Designing a minibinder against HisH

A surface that mixes methionine, leucine, proline and aromatic rings with charged side chains and exposed backbone poses a double problem: a binder has to cover the greasy parts while finding partners for the polar groups it takes away from water. The site considered here was such a surface, formed largely by loops and strands of bacterial HisH, a subunit of imidazole glycerol phosphate synthase. All structures and effects on binding were a prediction model's presumably reasonable guesses, not measurements.

The target sequence was: MITILSYGSGNVNAIANIFSKEGIPFEIAGNANSLANASKVVLPGVGAFDQTMDLLNESGMRETLDQLVLSERIPVLGVCVGMQVMAKRSDEGIASGLGWIDAVVKQMDTSSLDAKPYLPHMGWNSIHQRQPHRILDGVDEKRGFYFLHSYCFHSSDPANILTTTVYGQEFCSSVVAGNIFGFQFHPEKSHSNGIRLFKNFAEL

The starting binder, 72 residues long, was: SDEEIKEALEKFDFSEIRDDPNLDELIKKILGSKLDKVLILAFKSEGVEFDSSLFTEAEKLYIFKSLFINNR

Here is the predicted structure of the unmutated complex.
């Protein structure tokens, strides 16, 4: 059963509506007991790094989530700030992240952009696949996905980079680390490409 | 007026509230129903149309913070 975490951040209902329309069985978990039987997890998020971590820590689900992801190694998909919190920390704030990936989150480099506003990176942008993975099967790289962010993920290990995107400079737009997946973009706002990714995740 | 809203936003010092754990609620209290108009005006001043119907409230708050708090 795919479980969407509902801890106070992210576009939970938009993701749930996609799963419902596509016939993908799912649950929404608001506490550790509801989360405990998950076979796959979606970790959504919209907002500031520290607020996201505060909400997750206050939800009572953090310990169970860590156990499922790190010990039982079930697939997890982080969306937007849900990806970013997989890092150790962010320049956006002072909170420690989940630390699942040896990475830091930094503000995007806008020095080569010439049209204001430089941030947030907002709108459709393509992706460039940096390694094969079946989670990307059937995705149209040029059409890409919908982005909304001002900070981006810097992994210490280039093997974690699944896709990159250019917004002035090239940045990591998605990551993979074994069972851990993260998308900086919003598949729930990305129409058929986003639906394809969620179906691929469900089929892992 | 639109000009008065733009001038007020330019003069307001957001640095003192940037780290407030209740920042989203504070922004909502300050702006109320005017969040959409503020964002439309901010993008219009750069020659960009902003369609607020494409975004959730959480996304609009994130965009506002990016424009007026984090990147100012």
């Amino acid at each position: 059963m795919i479980t969407i975490l509902s801890y106070g951040s992210g576009n939970v209902n938009a993701i749930a509506n996609i799963f419902s329309k596509e016939g993908i069985p799912f649950e929404i978990a608001g506490n550790a007991n509801s989360l405990a039987n998950a076979s796959k997890v979606v970790l959504p998020g919209v907002g500031a790094f520290d607020q996201t971590m505060d909400l997750l820590n206050e939800s009572g689900m953090r310990e169970t989530l860590d156990q499922l992801v790190l010990s039982e190694r079930i697939p997890v998909l982080g969306v937007c700030v849900g990806m970013q919190v997989m890092a150790k920390r962010s320049d956006e704030g002072i909170a420690s992240g989940l630390g699942w990936i040896d990475a830091v989150v930094k503000q995007m480099d806008t020095s080569s952009l010439d049209a204001k506003p430089y941030l947030p990176h907002m709108g459709w942008n393509s992706i460039h696949q940096r390694q094969p993975h079946r989670i990307l099967d059937g995705v149209d790289e040029k059409r890409g996905f919908y982005f909304l962010h001002s900070y981006c993920f810097h992994s210490s290990d280039p093997a974690n980079i699944l896709t990159t995107t250019v917004y002035g400079q090239e940045f990591c737009s998605s990551v993979v680390a074994g069972n851990i997946f993260g998308f900086q973009f919003h598949p729930e706002k990305s129409h058929s490409n986003g639906i394809r990714l969620f179906k691929n995740f469900a089929e892992l | 007026s639109d000009e008065e809203i733009k001038e007020a936003l330019e003069k307001f010092d957001f640095s003192e509230i940037r780290d407030d754990p209740n920042l989203d609620e504070l922004i909502k209290k300050i702006l109320g129903s005017k969040l959409d108009k503020v964002l439309i005006l901010a993008f219009k001043s750069e020659g960009v149309e902003f369609d607020s119907s494409l975004f959730t409230e959480a996304e609009k708050l994130y965009i506002f913070k990016s424009l007026f708090i984090n990147n100012r």

Every mutation was in the binder. Each mutant was made from, and compared with, the best design up to that point, called the baseline.

The first mutant was V48M+K65R. Loop residue V48 had grazed target K116 and P117, and K65, on helix 4, had just reached target Q51. Predicted affinity came out about level, so the baseline stayed. M48 rested on target P117 and R65 brushed target A48, while binder E59 lost its packing against target K189. These small changes may have offset one another.

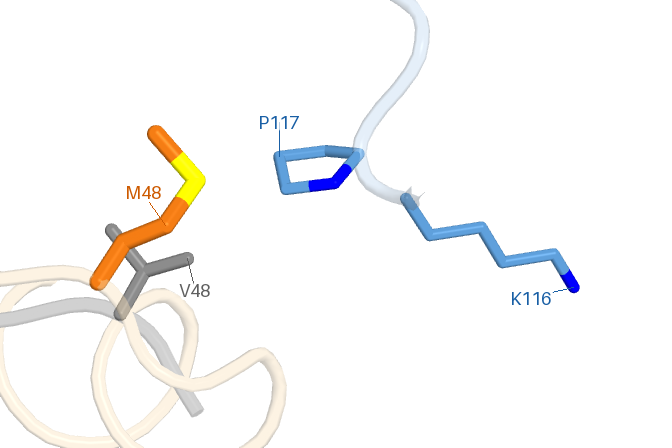
V48M is shown with the old side chain in gray, the new one in orange, and target K116 and P117 in blue. Each close-up shows one of several predicted models, with close polar atoms joined by dashes; only those that persist from model to model count as bonds in the text.

In F50Y+E59K, F50 had lain against target M122, while E59 had hydrogen-bonded to target N11, packed against L148 and formed a salt bridge with K189. Once both mutations were in, predicted affinity was far lower, and they were dropped. No reliable pose emerged. A lysine facing target K189 plausibly turned attraction into repulsion, although F50Y may have contributed.

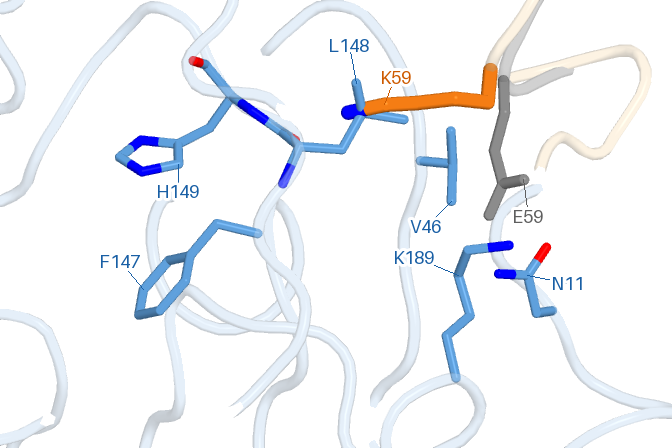
E59K is laid onto the earlier design's pose, near target N11, L148 and K189.

F55Y+Y62N changed two aromatic residues. F55 had covered target M122 and Y146, and Y62 had fitted against target G47, L148 and H149 while hydrogen-bonding to the backbone of S150. The modelled interaction suffered badly, and the mutant was discarded. Its placement was uncertain, but asparagine probably could supply neither the surface nor the reach of tyrosine.

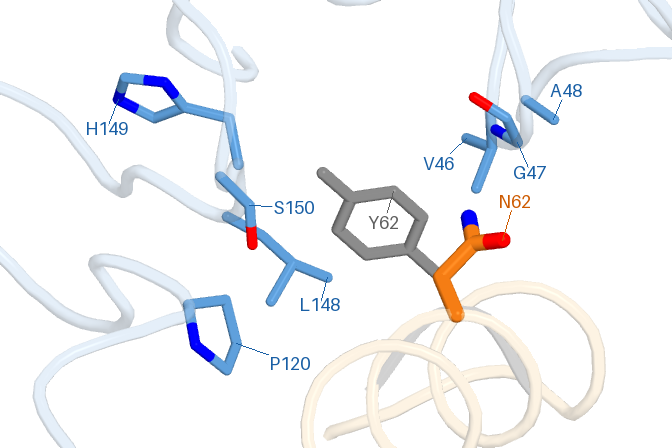
Y62N is overlaid on the earlier design's pose, among target G47, L148, H149 and S150.

D19N+E46Q turned two acids into amides. Loop residue D19 had made no lasting contact, and E46, on helix 3, had leaned on target K116 and P117. Set against the baseline, the mutant was far superior in predicted binding and replaced it. Q46 kept the same partners, and N19 grazed target E92. The contacts hardly explained so large a gain, though removing a negative charge near target E92 may have helped.

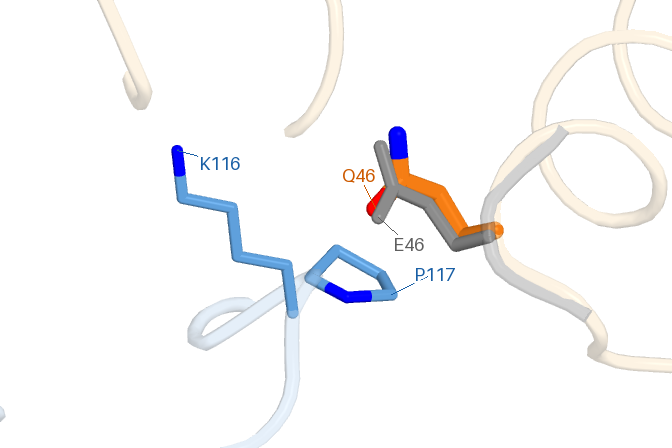
E46Q is shown beside target K116 and P117.

A58Y+I63L altered helix 4, where A58 had skimmed target V46 and I63 had sat on target M122 and L148. Predicted affinity went sharply down, and neither mutation was kept. With no dependable pose, the cause remained open: tyrosine may have been too bulky, or leucine poorly shaped for the patch.

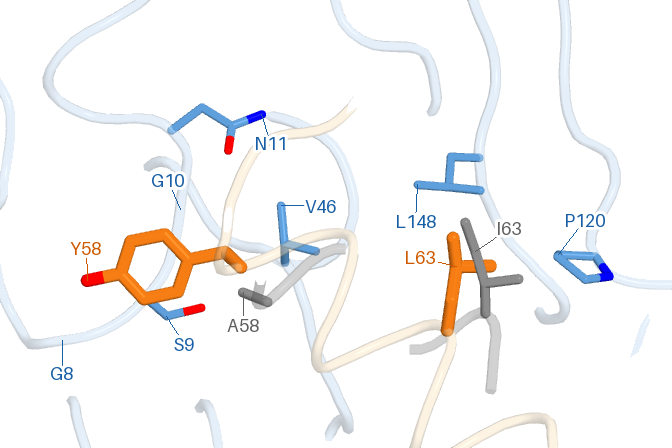
A58Y+I63L is shown with target N11, V46, P120 and L148.

In D24Q+I63M, D24 on helix 2 had lightly touched target Q51, and I63 again started against target M122 and L148. With these in the sequence, expected affinity was much lower, and the baseline held. The binder could not be placed with confidence. A second loss involving position 63 suggested a preference for compact, branched isoleucine, without isolating it.

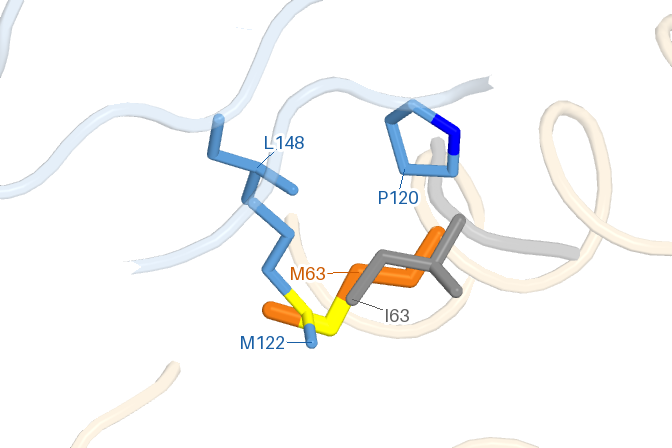
I63M is shown with target P120, M122 and L148.

Next came L54E+K65R. Loop residue L54 had made a backbone hydrogen bond to target K189, and K65 had no steady partner in this baseline. The predicted interaction benefited, and both mutations were carried forward. E54 kept the backbone bond and R65 packed against target A48. Binder A58 also settled on target V46, and binder N71 bonded to target Q107. An acid near target K189 may have been favorable, particularly as K65R had brought no gain alongside V48M.

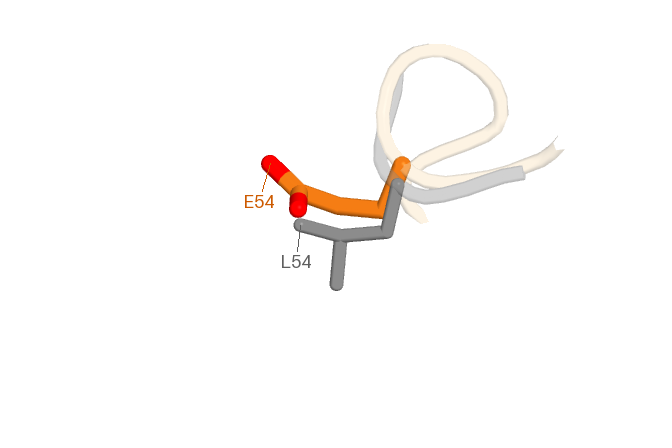
L54E is shown with no target residue close enough to be drawn.

F55E+E59T+R65Y replaced the ring lying on target M122, Y146 and L148, the acid paired with target N11 and K189, and the arginine on target A48. Compared with the baseline, its computed binding was far inferior, and it was set aside. No trustworthy pose was found. Putting a charge on a hydrophobic patch while removing a salt bridge was probably costly.

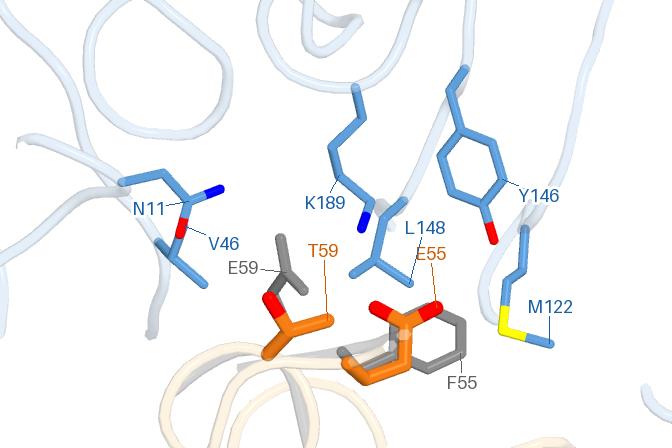
F55E+E59T is laid onto the earlier design's pose, with target N11, M122, Y146, L148 and K189.

In R18P+I63L, loop residue R18 had only brushed target Y151, whereas I63 had packed against target M122 and L148. Predicted affinity fell steeply, and the pair was dropped. L63 kept both partners, but binder Q46, F50 and R65 lost their packing on target K116, M122 and A48, respectively. New contacts from binder V48 and T56 evidently did not compensate. Either leucine's different branching or proline's backbone constraint could have shifted the fit.

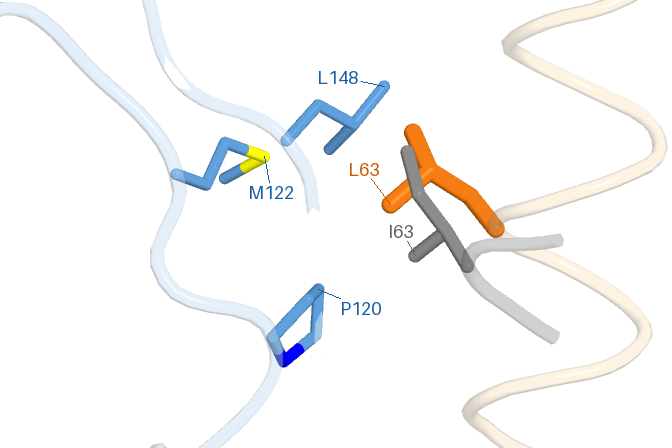
I63L is shown against target P120, M122 and L148.

N19Y+V48R changed two loop residues with glancing contacts, N19 at target D50, E92, G93 and I94, and V48 at target K116 and P117. Once they were introduced, modelled affinity was far lower, so the baseline remained. Y19 found no stable partner, and R48 lay on target P117. Binder F43 lost its packing on that proline and binder Q46 on target K116, suggesting that helix 3 had been disturbed.

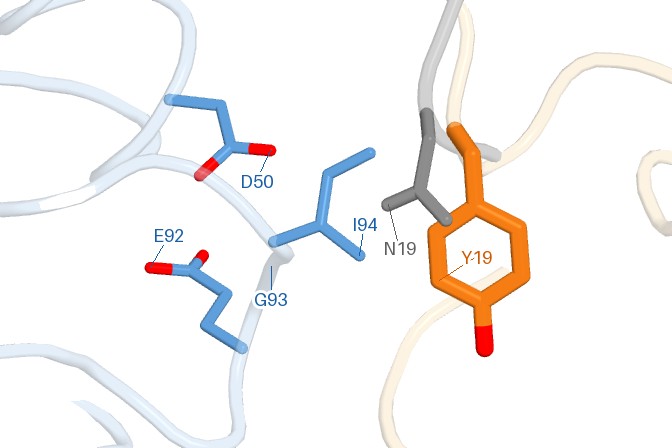
N19Y is shown near target D50, E92, G93 and I94.

N19R+F43R changed the same lightly engaged asparagine along with F43, which had reached from helix 3 onto target P117 and M122. The computed interaction suffered, and neither was retained. R19 packed against target I94, but R43 only skimmed the old partners, and binder Q46, F55 and R65 each lost packing. A charged group was probably a poor substitute on this nonpolar surface.

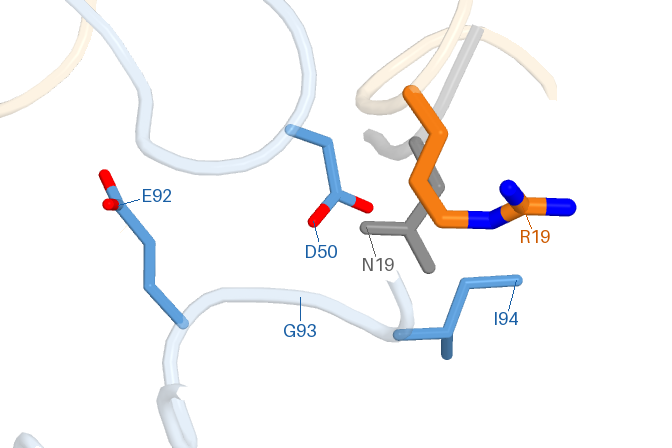
N19R is shown near target D50, E92, G93 and I94.

In F43M+S45E+V48R, F43 had covered target P117 and M122, S45 on helix 3 had lacked a steady contact, and V48 had grazed target K116 and P117. Against the baseline, predicted binding proved superior, and all three were adopted. M43 packed against target P120 and M122, while R48 lay along target Y118 and hydrogen-bonded to the backbone of P120. E45 remained free, and binder Q46 and I63 gave up packing on target P117 and M122, respectively. Since V48R had been part of a large loss with F43 present, flexible methionine may have let the arginine reach a better position.

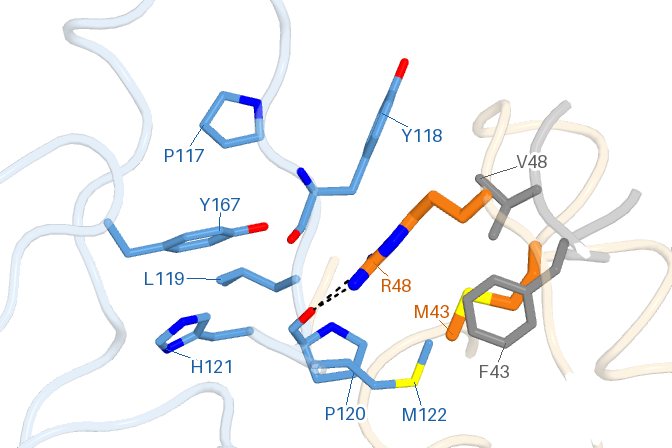
F43M+V48R is shown with target P117, Y118, P120 and M122.

E49V+E54Q removed two loop charges. E49 had just reached target M122, and E54 had held the backbone bond to target K189. Predicted affinity was essentially flat, leaving the baseline in place. V49 made no steady contact, and Q54 preserved the bond. This suggested that a negative charge at position 54 was not essential.

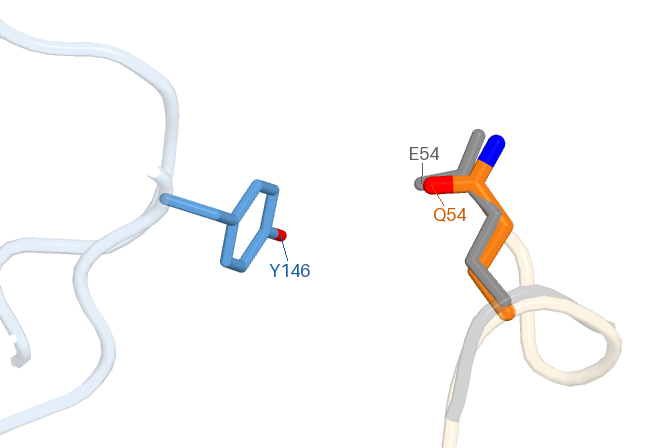
E54Q is shown beside target Y146.

Y62F+L67S+N71W removed the Y62 hydroxyl that had bonded to the backbone of target S150. L67 had brushed target L119 and P120, and N71 had rested on that same leucine. With all three in place, expected affinity was far lower, and they were rejected. F62 packed against target P120, L148 and H149, but S67 and W71 had no stable partners, and binder M43 lost its packing. Despite some new contacts elsewhere, the missing hydrogen bond was a plausible contributor.

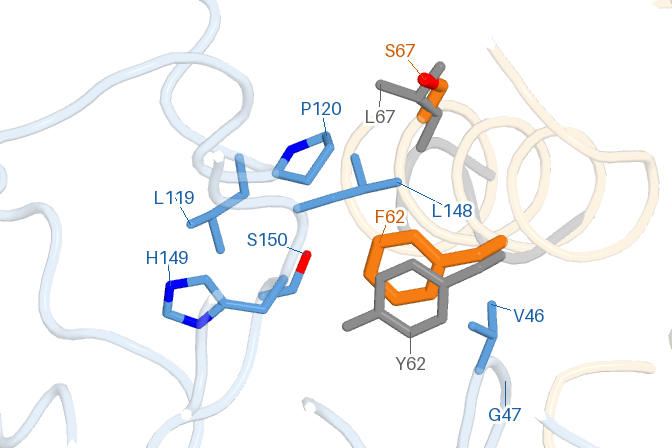
Y62F+L67S is shown with target L119, P120, L148, H149 and S150.

In E54M+R65I, E54 had bonded through its backbone to target K189, and R65 had lain on target A48. The modelled interaction suffered greatly, and the baseline stood. M54 kept the bond and added packing on target Y146, but I65 lost touch, as did binder D24's hydrogen bond and some packing by binder M43 and A58. Isoleucine may have been too short to replace arginine, though either mutation could have moved the binder.

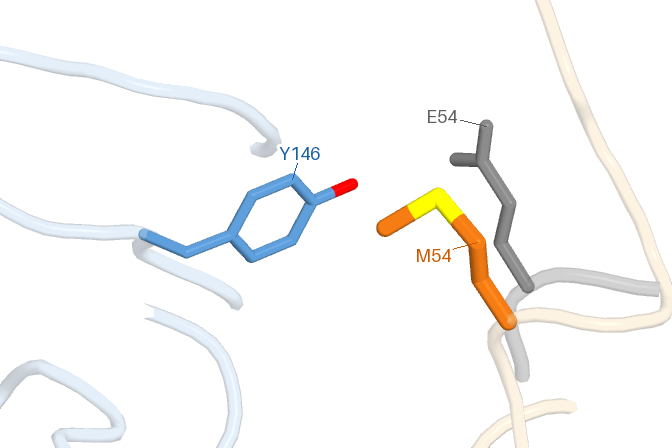
E54M is shown beside target Y146.

E49Q+T56K changed loop residues that had only grazed target M122 and N11, respectively. Set beside the baseline, it was inferior in predicted binding and was not kept. Both light contacts persisted, while binder M43 slipped off target P120 and binder E59 off target V46. The local contacts offered no clear explanation.

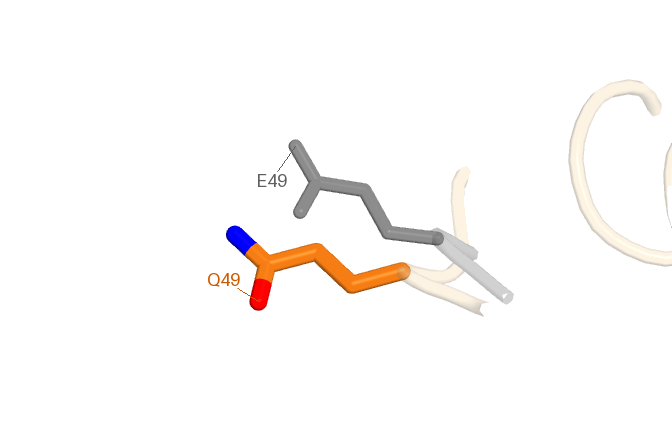
E49Q is shown with no target residue near enough to be drawn.

In N19Y+D24L+N70S, N19 had skimmed target D50 and the E92 loop, and D24 had hydrogen-bonded to target Q51. N70, on helix 4, had bonded to target E92 and, through its backbone, Q107, while packing against Y151. Predicted affinity went down, and the mutant was dropped. Y19 packed against target E92, G93 and I94, and binder R65 gained a salt bridge to that glutamate, but L24 and S70 made only faint contacts. The lost hydrogen bonds probably outweighed the gains.

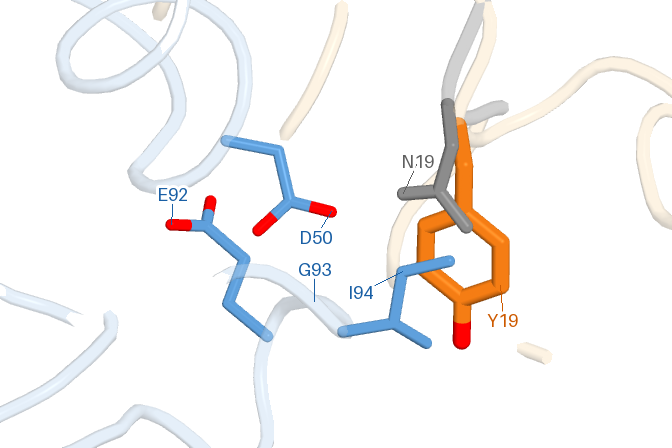
N19Y is shown with target D50, E92, G93 and I94.

V38I+R48V changed a helix 3 valine with no steady contact and the arginine that had engaged target Y118 and P120. Once both were in, computed affinity was lower, and the baseline was retained. I38 stayed clear of the target, V48 rested on target P117, and binder M43 lost its packing on target P120. Losing the arginine was the likelier cause, although V38I was not tested alone.

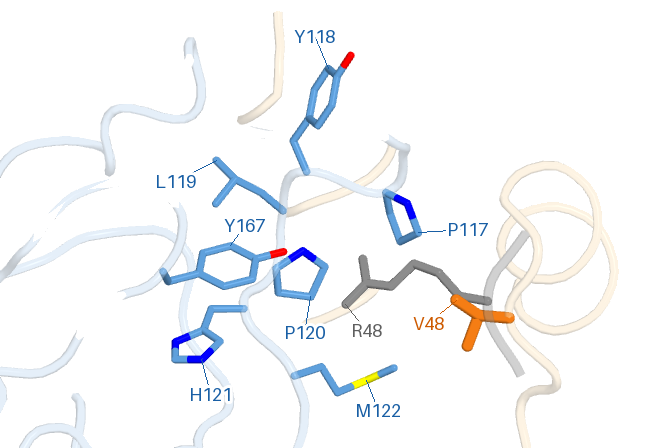
R48V is shown with target P117, Y118, P120 and M122.

The best design overall therefore carried D19N+F43M+S45E+E46Q+V48R+L54E+K65R. It was predicted to bind far better than the starting design, with a confidently modelled interface.

Its sequence was: SDEEIKEALEKFDFSEIRNDPNLDELIKKILGSKLDKVLILAMKEQGREFDSSEFTEAEKLYIFRSLFINNR

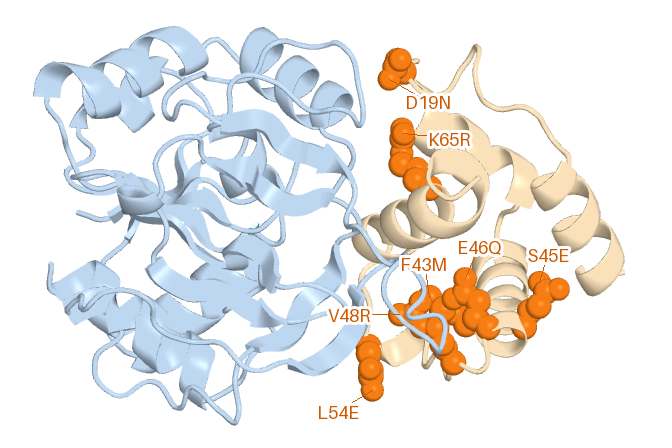
The whole final complex is shown with the target in pale blue, the binder in pale orange and the side chains that differ from the start as orange spheres.

Taken together, the predictions favored an interface carried by binder helix 4 and the loop before it. They favored phenylalanines at 50 and 55 over the patch around target M122, a small residue at 58, glutamate at 59 for target N11 and K189, tyrosine at 62 for both packing and the bond to target S150, and isoleucine at 63 on target L148. Around that center, they favored methionine at 43 together with arginine at 48 on the target stretch from Y118 to M122, neutral amides at 19 and 46, a polar residue at 54, arginine at 65, and the hydrogen bonds of binder D24 and N70.

The predictions disfavored charges at binder positions 43 and 55, loss of the acid at 59 or the hydroxyl at 62, large residues at 19 and 58, and even conservative replacements at 63. Because the mutations came in groups, each preference remained an inference. The predicted gains all came from adjusting the edges of the interface while leaving its central residues in place.